The starting design is a 113-residue nanobody set against a DUF2004 domain-containing protein from Planctomycetota. Nothing here was tested at the bench: the structures and all changes in binding are computed predictions.

Target sequence: MNANLIETARRSILSAGIQSEDYPGIGLFVSHHIDELPADYWMNQTGTAKPSADAILNLLEAMEIDDEEADLDEEGEMVIDFTLPGEATQYLLSVTLDSDGQVSDIDMES

Starting design: QVQLQESGGGLVQAGGSLRLSCAASGNIFSIGHMGWYRQAPGKEREFVAAIAPPGTTLYADSVKGRFTISRDNAKNTVYLQMNSLKPEDTAVYYCASGGKRYWGQGTQVTVSS

Co-folded model of the target and the binder:
């Protein structure tokens, strides 16, 4: 079940994209990291020193889902955290899913 | 839970300036990016600006160059400096945390011609 929710969360990030005004955390995340990470990181991960936003978003990996449960927040909603491979950043894209499994928020967090 | 409280709205003549504040309280460790949205009567709420924890910003095209978002981490407060105000900037301005997750009550900005 967690694998289906992770895929739903991943698809919500990709579908909304960096132009999303409902979820500006996506554009903030890409903008921050394209400026901060070195060209050889991008070459290693994407095959180009200057990847597209979609290429960056397709790199995202879900964090720490080894016990089949995502973290719950105070409202009982499920949060799935994504970050870039290789421990490259302290920052996350966090997707909040409501009790119906629908995306209610996408946030750039520390 | 996070509570957001806006302040700084008011009436200003076109070409003038206002500075909005948004103070966050409660479970502040859950706060990621913060932003400003606005809603004019009879219109849908629209994005204005956002700021991420490392300080990265985004702006709607309609305000770029006139508005500046900033944050003061010591005060858990986000600001929107609004310059060169136009009548079309008239709206209720809402602070938001986590994209659309937490909202303030709103502060009215009215720009007269």

Numbering runs sequentially along each chain, without antibody conventions. The binder's CDR2 lies across a helical patch of the target that includes P24, G27, L28 and H32. From CDR1, H33 hydrogen-bonds to the target's strand at D107 and M108, and from CDR3, R101 forms salt bridges with the target's E75 and E77. The framework adds F47, resting against the target's E21 and P24. Every swap is in the binder, and each mutant is built on and compared with the best design so far.

Q: After I31L/H33E/T57S, is the binder predicted to bind more or less avidly?

A: More avidly, it seems. In CDR1, E33 keeps the histidine's backbone pairing with the target's M108 and hydrogen-bonds to the backbone of target G25, though its charge sits near the acidic D107. Binder residue 31 makes no lasting contact before or after, and residue 57 still just grazes the target's L28. The glutamate is the likeliest contributor, but the swaps came together. All three carry forward.

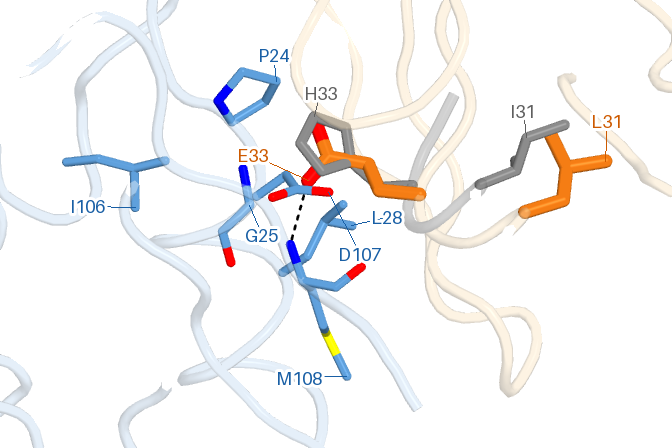
H33E and I31L near the target's G25, L28, D107 and M108, with old side chains gray, new ones orange and target residues blue. Throughout, dashed lines are the polar contacts of just the one model drawn; the text counts only contacts that most of the models share.

Q: Is predicted binding preserved in the S57Q/R101I mutant?

A: No, it falls sharply, and the mutant has no reliable placement on the target. In CDR3, R101 made a salt bridge with the target's E77, which isoleucine cannot do. That is a plausible cause, though the larger glutamine in CDR2 may also matter.

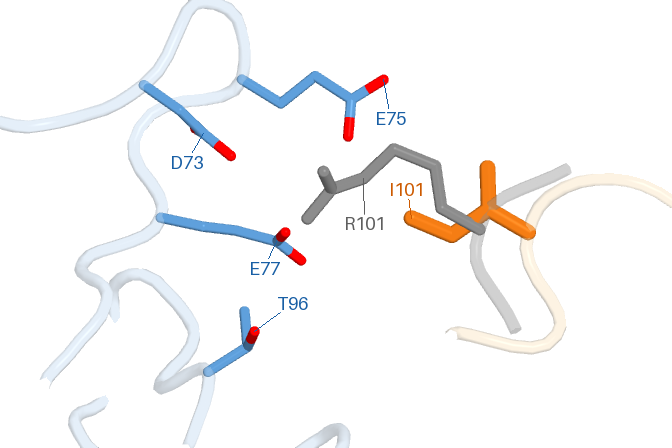
R101I with the target's D73, E75, E77 and T96.

Q: Does P54D/R101T make this a better binder in the prediction?

A: No, a far worse one, with no trustworthy pose. P54 in CDR2 nestled against the target's H32, Y91 and M108, a largely nonpolar spot where aspartate's charge would be costly to bury. Threonine at 101 also gives up the charge that paired with target E77. Either could be responsible.

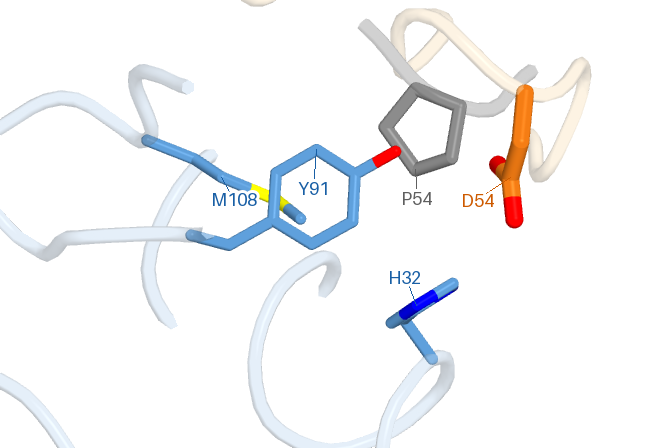
P54D with the target's H32, Y91 and M108.

Q: What happens to computed binding if we go with I51H/S57Y/R101H?

A: It gets much weaker, and the complex cannot be modelled with confidence. The binder's I51 and S57 only brushed the target's L28. Histidine is shorter than arginine and mostly uncharged, so it is a poor partner for target E77. Losing R101 is the common thread in these unplaced mutants, although it is never tested alone.

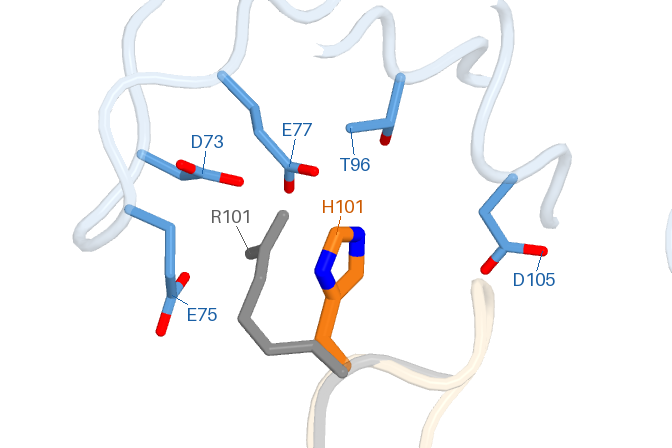
R101H, laid onto the earlier design's pose, with the target's D73, E75, E77, T96 and D105.

Q: After S30T/L58F/Y102R, is the modelled binding more or less avid?

A: Apparently neither; it looks unchanged. In CDR2, L58 covered the target's G27 and L28, while the larger F58 keeps L28 and spreads toward Q19, E21 and P24. However, the binder's T56 loses hold of target H32, so gains and losses may cancel. The binder's T30 hardly reaches the target, and R102 makes no stable contact. The swaps are not kept.

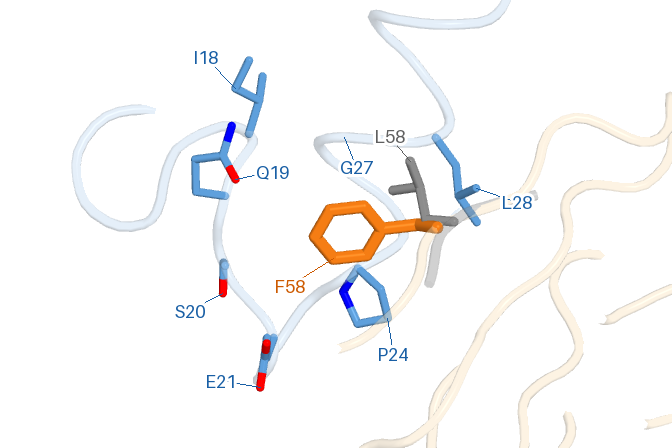
L58F with the target's Q19, E21, P24, G27 and L28.

Q: Is binding expected to be preserved in the E33T mutant?

A: Yes, essentially preserved. Threonine gives up the glutamate's bonds to the target's G25 and M108, but still leans on L28 and hydrogen-bonds to D107 with no clash of charges. This single swap shows that the prediction does not require an acid here. E33 stays.

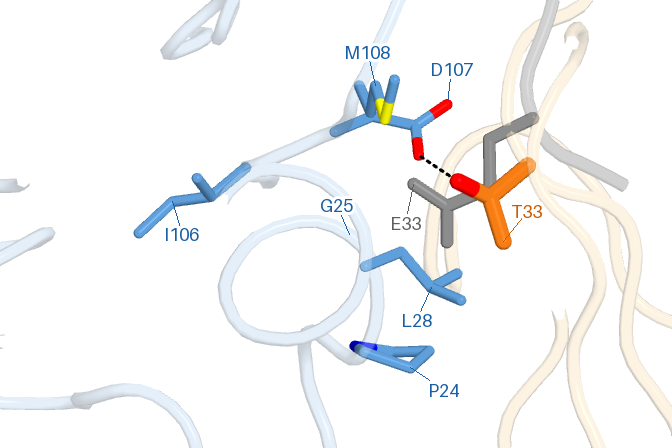
E33T with the target's G25, L28, D107 and M108.

Q: Does S30Y/P54Q/K100Q make a better binder, as modelled?

A: No, a much worse one. The binder's Q54 hydrogen-bonds to the target's H32 and still meets Y91, but loses proline's contact with M108. In CDR3, Q100 keeps the lysine's hydrogen bonds to target D22 and D105, while Y30 stays clear of the target. Dropping a positive charge beside such an acidic surface may hurt, but the contacts alone do not explain so large a fall.

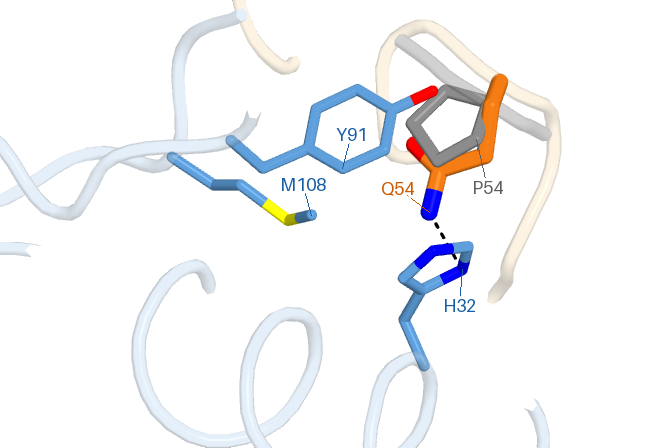
P54Q with the target's H32, Y91 and M108.

Q: What happens to predicted binding with A52K/P53T/G98H?

A: It weakens greatly, and no dependable pose emerges. The binder's A52 was tucked against the target's L28 and M108, an unwelcoming place for a long, charged lysine. P53 in CDR2 and G98 in CDR3 skimmed the target, the latter at D105 and D107. Crowding is a reasonable guess, but there are no reliable new contacts to check.

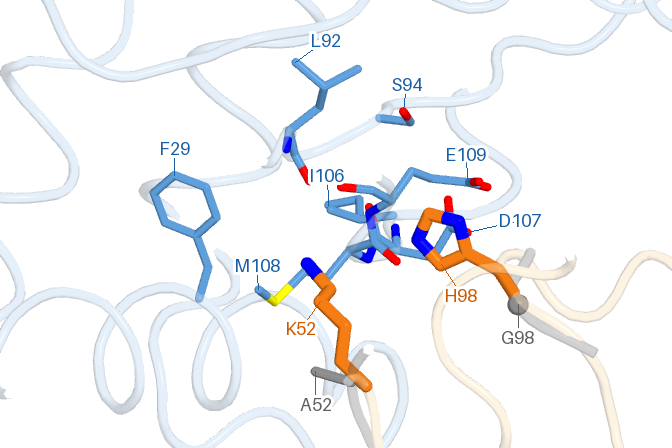
G98H and A52K, laid onto the earlier design's pose, with the target's F29, L92, D107 and M108.

Q: After E33D/A50V/L58M, should we expect more or less avid binding?

A: Much less avid, it seems. The shorter D33 keeps the repulsion with the target's D107 but no longer bonds to G25. In CDR2, V50 adds target L28 to alanine's contact with P24, while the binder's F47 loses P24, perhaps nudged away by the extra bulk. M58 touches the same residues as leucine did.

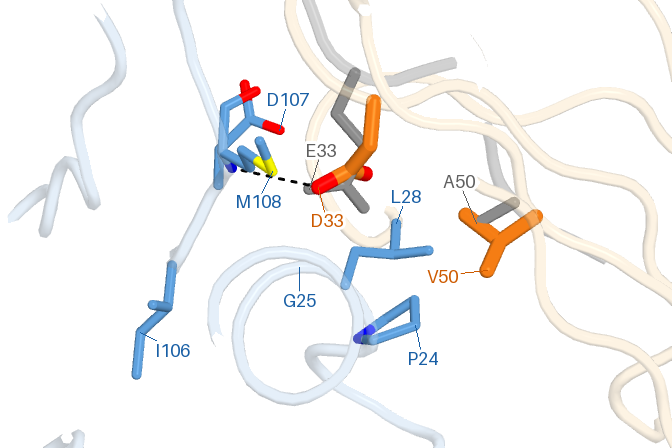
E33D and A50V with the target's P24, G25, L28, D107 and M108.

Q: Is modelled binding preserved in the T56I/G98S/G99L mutant?

A: No, it is greatly reduced. In CDR2, I56 lies against the target's L28, S31 and H32, but lacks the hydroxyl with which threonine bonded to H32. In CDR3, S98 gains hydrogen bonds to target D107 and E109, and L99 presses against D107. These new contacts do not account for the drop; the loop may need its glycines to fit the strand comfortably.

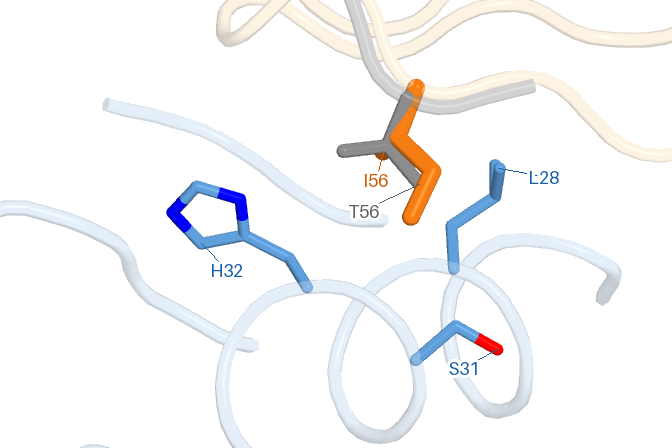
T56I with the target's L28, S31 and H32.

Q: Does A50V/I51W/G98H improve the binder in the prediction?

A: No, it is far worse. V50 still meets the target's P24, W51 loses isoleucine's faint touch on L28, and H98 only skims the strand. Elsewhere, the binder's E33 loses target L28 and its T56 loses target H32. The added bulk may shift the binder on the helical patch, though no one swap can be blamed.

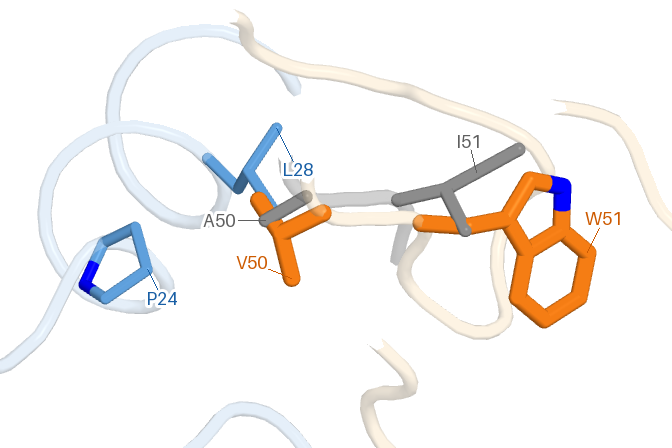
A50V and I51W with the target's P24 and L28.

Q: What happens to computed binding if we go with I28S/P54G?

A: Nothing really; it is roughly unchanged. Binder residue 28, in CDR1, makes no lasting contact either way. G54 gives up proline's fit against the target's H32, Y91 and M108, but the neighbouring P53 settles onto Y91 and may compensate. Proline is thus dispensable at 54, at least in this pairing. Neither swap is taken up here.

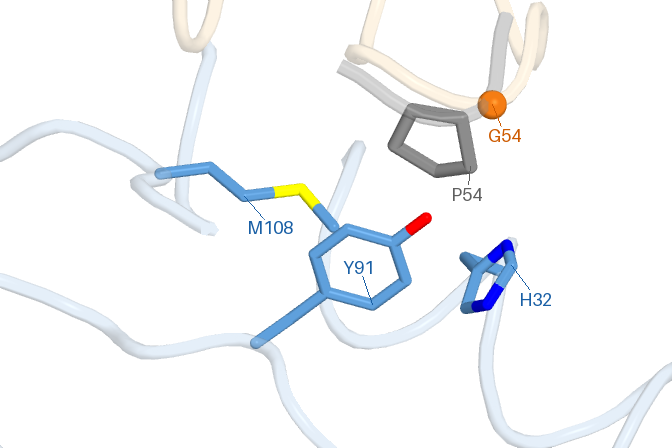
P54G with the target's H32, Y91 and M108.

Q: After A52G, is the binder predicted to bind more or less avidly?

A: More avidly, it seems, and this swap alone earns the credit. Without its methyl group, residue 52 only brushes the target's L28 and M108, but the binder's P53 now rests against target Y91 and M108. Glycine probably lets CDR2 settle closer, so removing a side chain can improve a neighbour's fit. This becomes the best design so far.

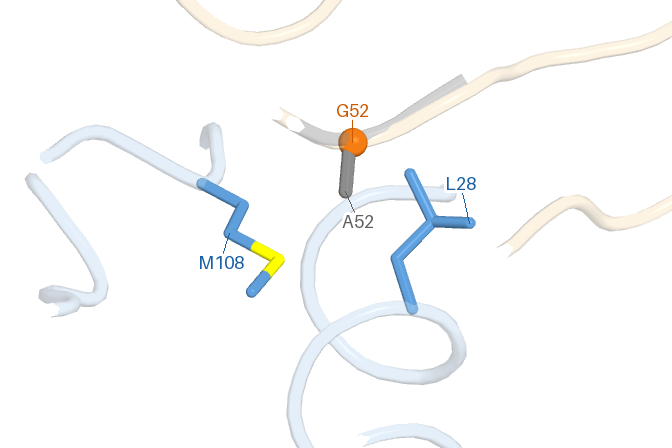
A52G with the target's L28 and M108.

Q: Is predicted binding preserved in the I28S/G32N mutant?

A: Preserved and improved. Where the binder's G32 merely grazed the strand, N32 lies against the target's E109 and hydrogen-bonds to it, as suits an amide beside an acid. The binder's L31 now pairs backbones with target S110, and the backbone of E33 bonds to target E109. S28 still makes no lasting contact, so N32 is the likelier cause. Both swaps carry forward.

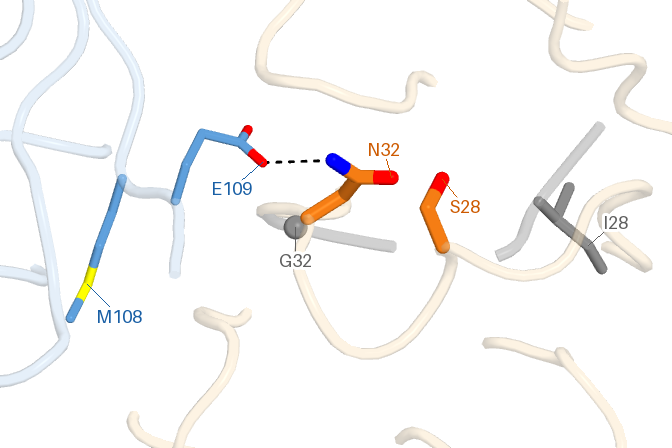
G32N and I28S with the target's M108 and E109.

Q: Does L31K/E33G/A50M make a better binder in the model?

A: No, a far worse one. K31 keeps the backbone pairing with the target's S110 but loses leucine's snug contact there. G33 bonds to target D107 through its backbone, yet abandons L28, M108 and E109. M50 reaches target L28 as well as P24, while the binder's P53 loses Y91. A looser CDR1 and a crowded position 50 could both contribute.

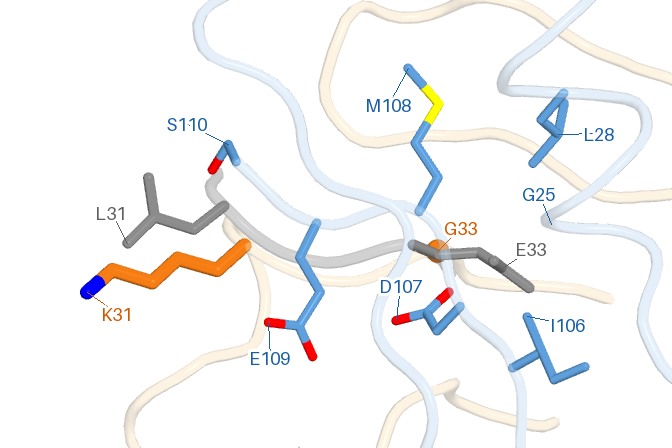
E33G and L31K with the target's L28, D107, M108, E109 and S110.

Q: What happens to expected binding with L31I/G52V/G99A?

A: It gets much weaker. V52 puts bulk back against the target's L28 and M108, and A99 loses glycine's backbone bond to target D107. I31 keeps only the backbone pairing with target S110, and the binder's N32 and E33 let go of target E109. The result fits a preference for minimal size at 52, though the other swaps may share the blame.

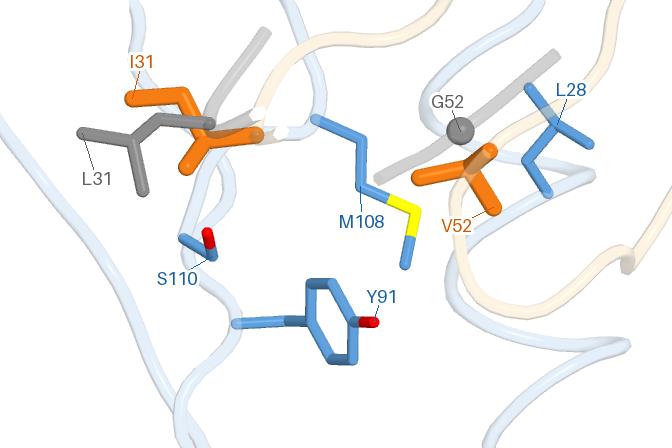
L31I and G52V with the target's L28, Y91, M108 and S110.

Q: After E33Y/G98N, is the computed binding more or less avid?

A: Far less avid, it seems, with no credible pose. E33 sat between the target's L28 and the strand, while G98 lay lightly along target D105, D107 and E109. Histidine was accommodated at 33, so a ring is possible there, but tyrosine may be too long. Asparagine at 98 is equally suspect, since every mutant replacing that glycine fares badly.

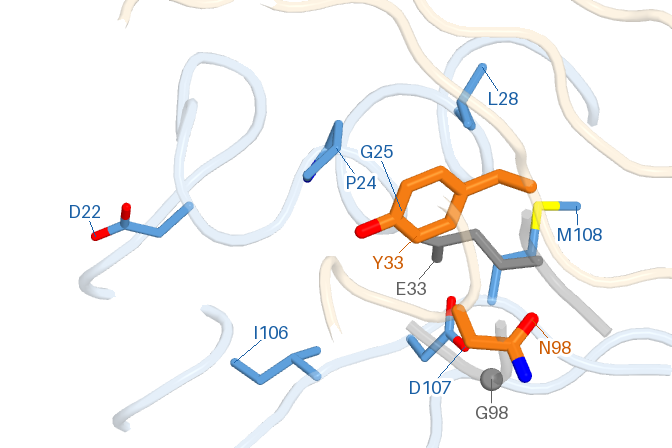
E33Y and G98N with the target's G25, L28, D107 and M108.

The best design overall carries I28S/I31L/G32N/H33E/A52G/T57S. It is predicted to bind far better than the start, and its interface is modelled with confidence.

Final design: QVQLQESGGGLVQAGGSLRLSCAASGNSFSLNEMGWYRQAPGKEREFVAAIGPPGTSLYADSVKGRFTISRDNAKNTVYLQMNSLKPEDTAVYYCASGGKRYWGQGTQVTVSS

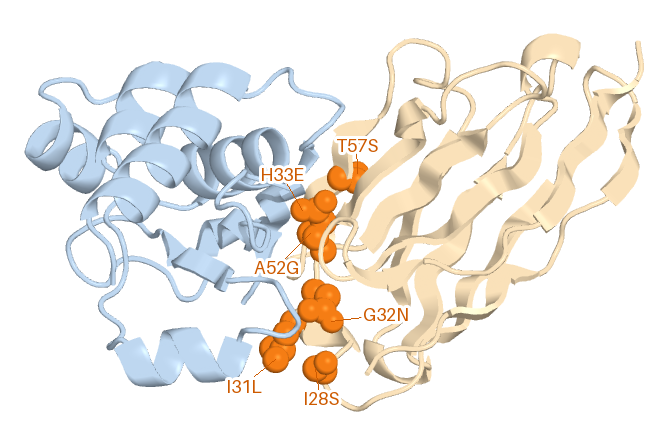
The whole final complex, with the target pale blue, the binder pale orange and the side chains that differ from the start as orange spheres.

The predictions favor a binder that follows the target's strand closely while covering the helical patch beside it. In CDR1, that means leucine at 31 against target S110, asparagine at 32 bonding to E109, and a polar residue at 33 that reaches L28 and bonds to the strand. Glutamate serves there, and threonine did about as well when tried.

In CDR2, they favor glycine at 52, the only gain traced to a single swap, with P53 and P54 against the target's Y91 and M108. The binder's F47 and small A50 cover target P24, T56 offers a hydroxyl to H32, and L58 lies over G27 and L28. In CDR3, they favor glycines at 98 and 99, with the positive K100 and R101 facing the target's acidic D22, D105 and E77.

The changes to avoid are added bulk at binder positions 50, 52, 98 and 99, aspartate or glutamine at 54, and the loss of R101. These warnings are inferences, since each comes from mutants carrying several swaps.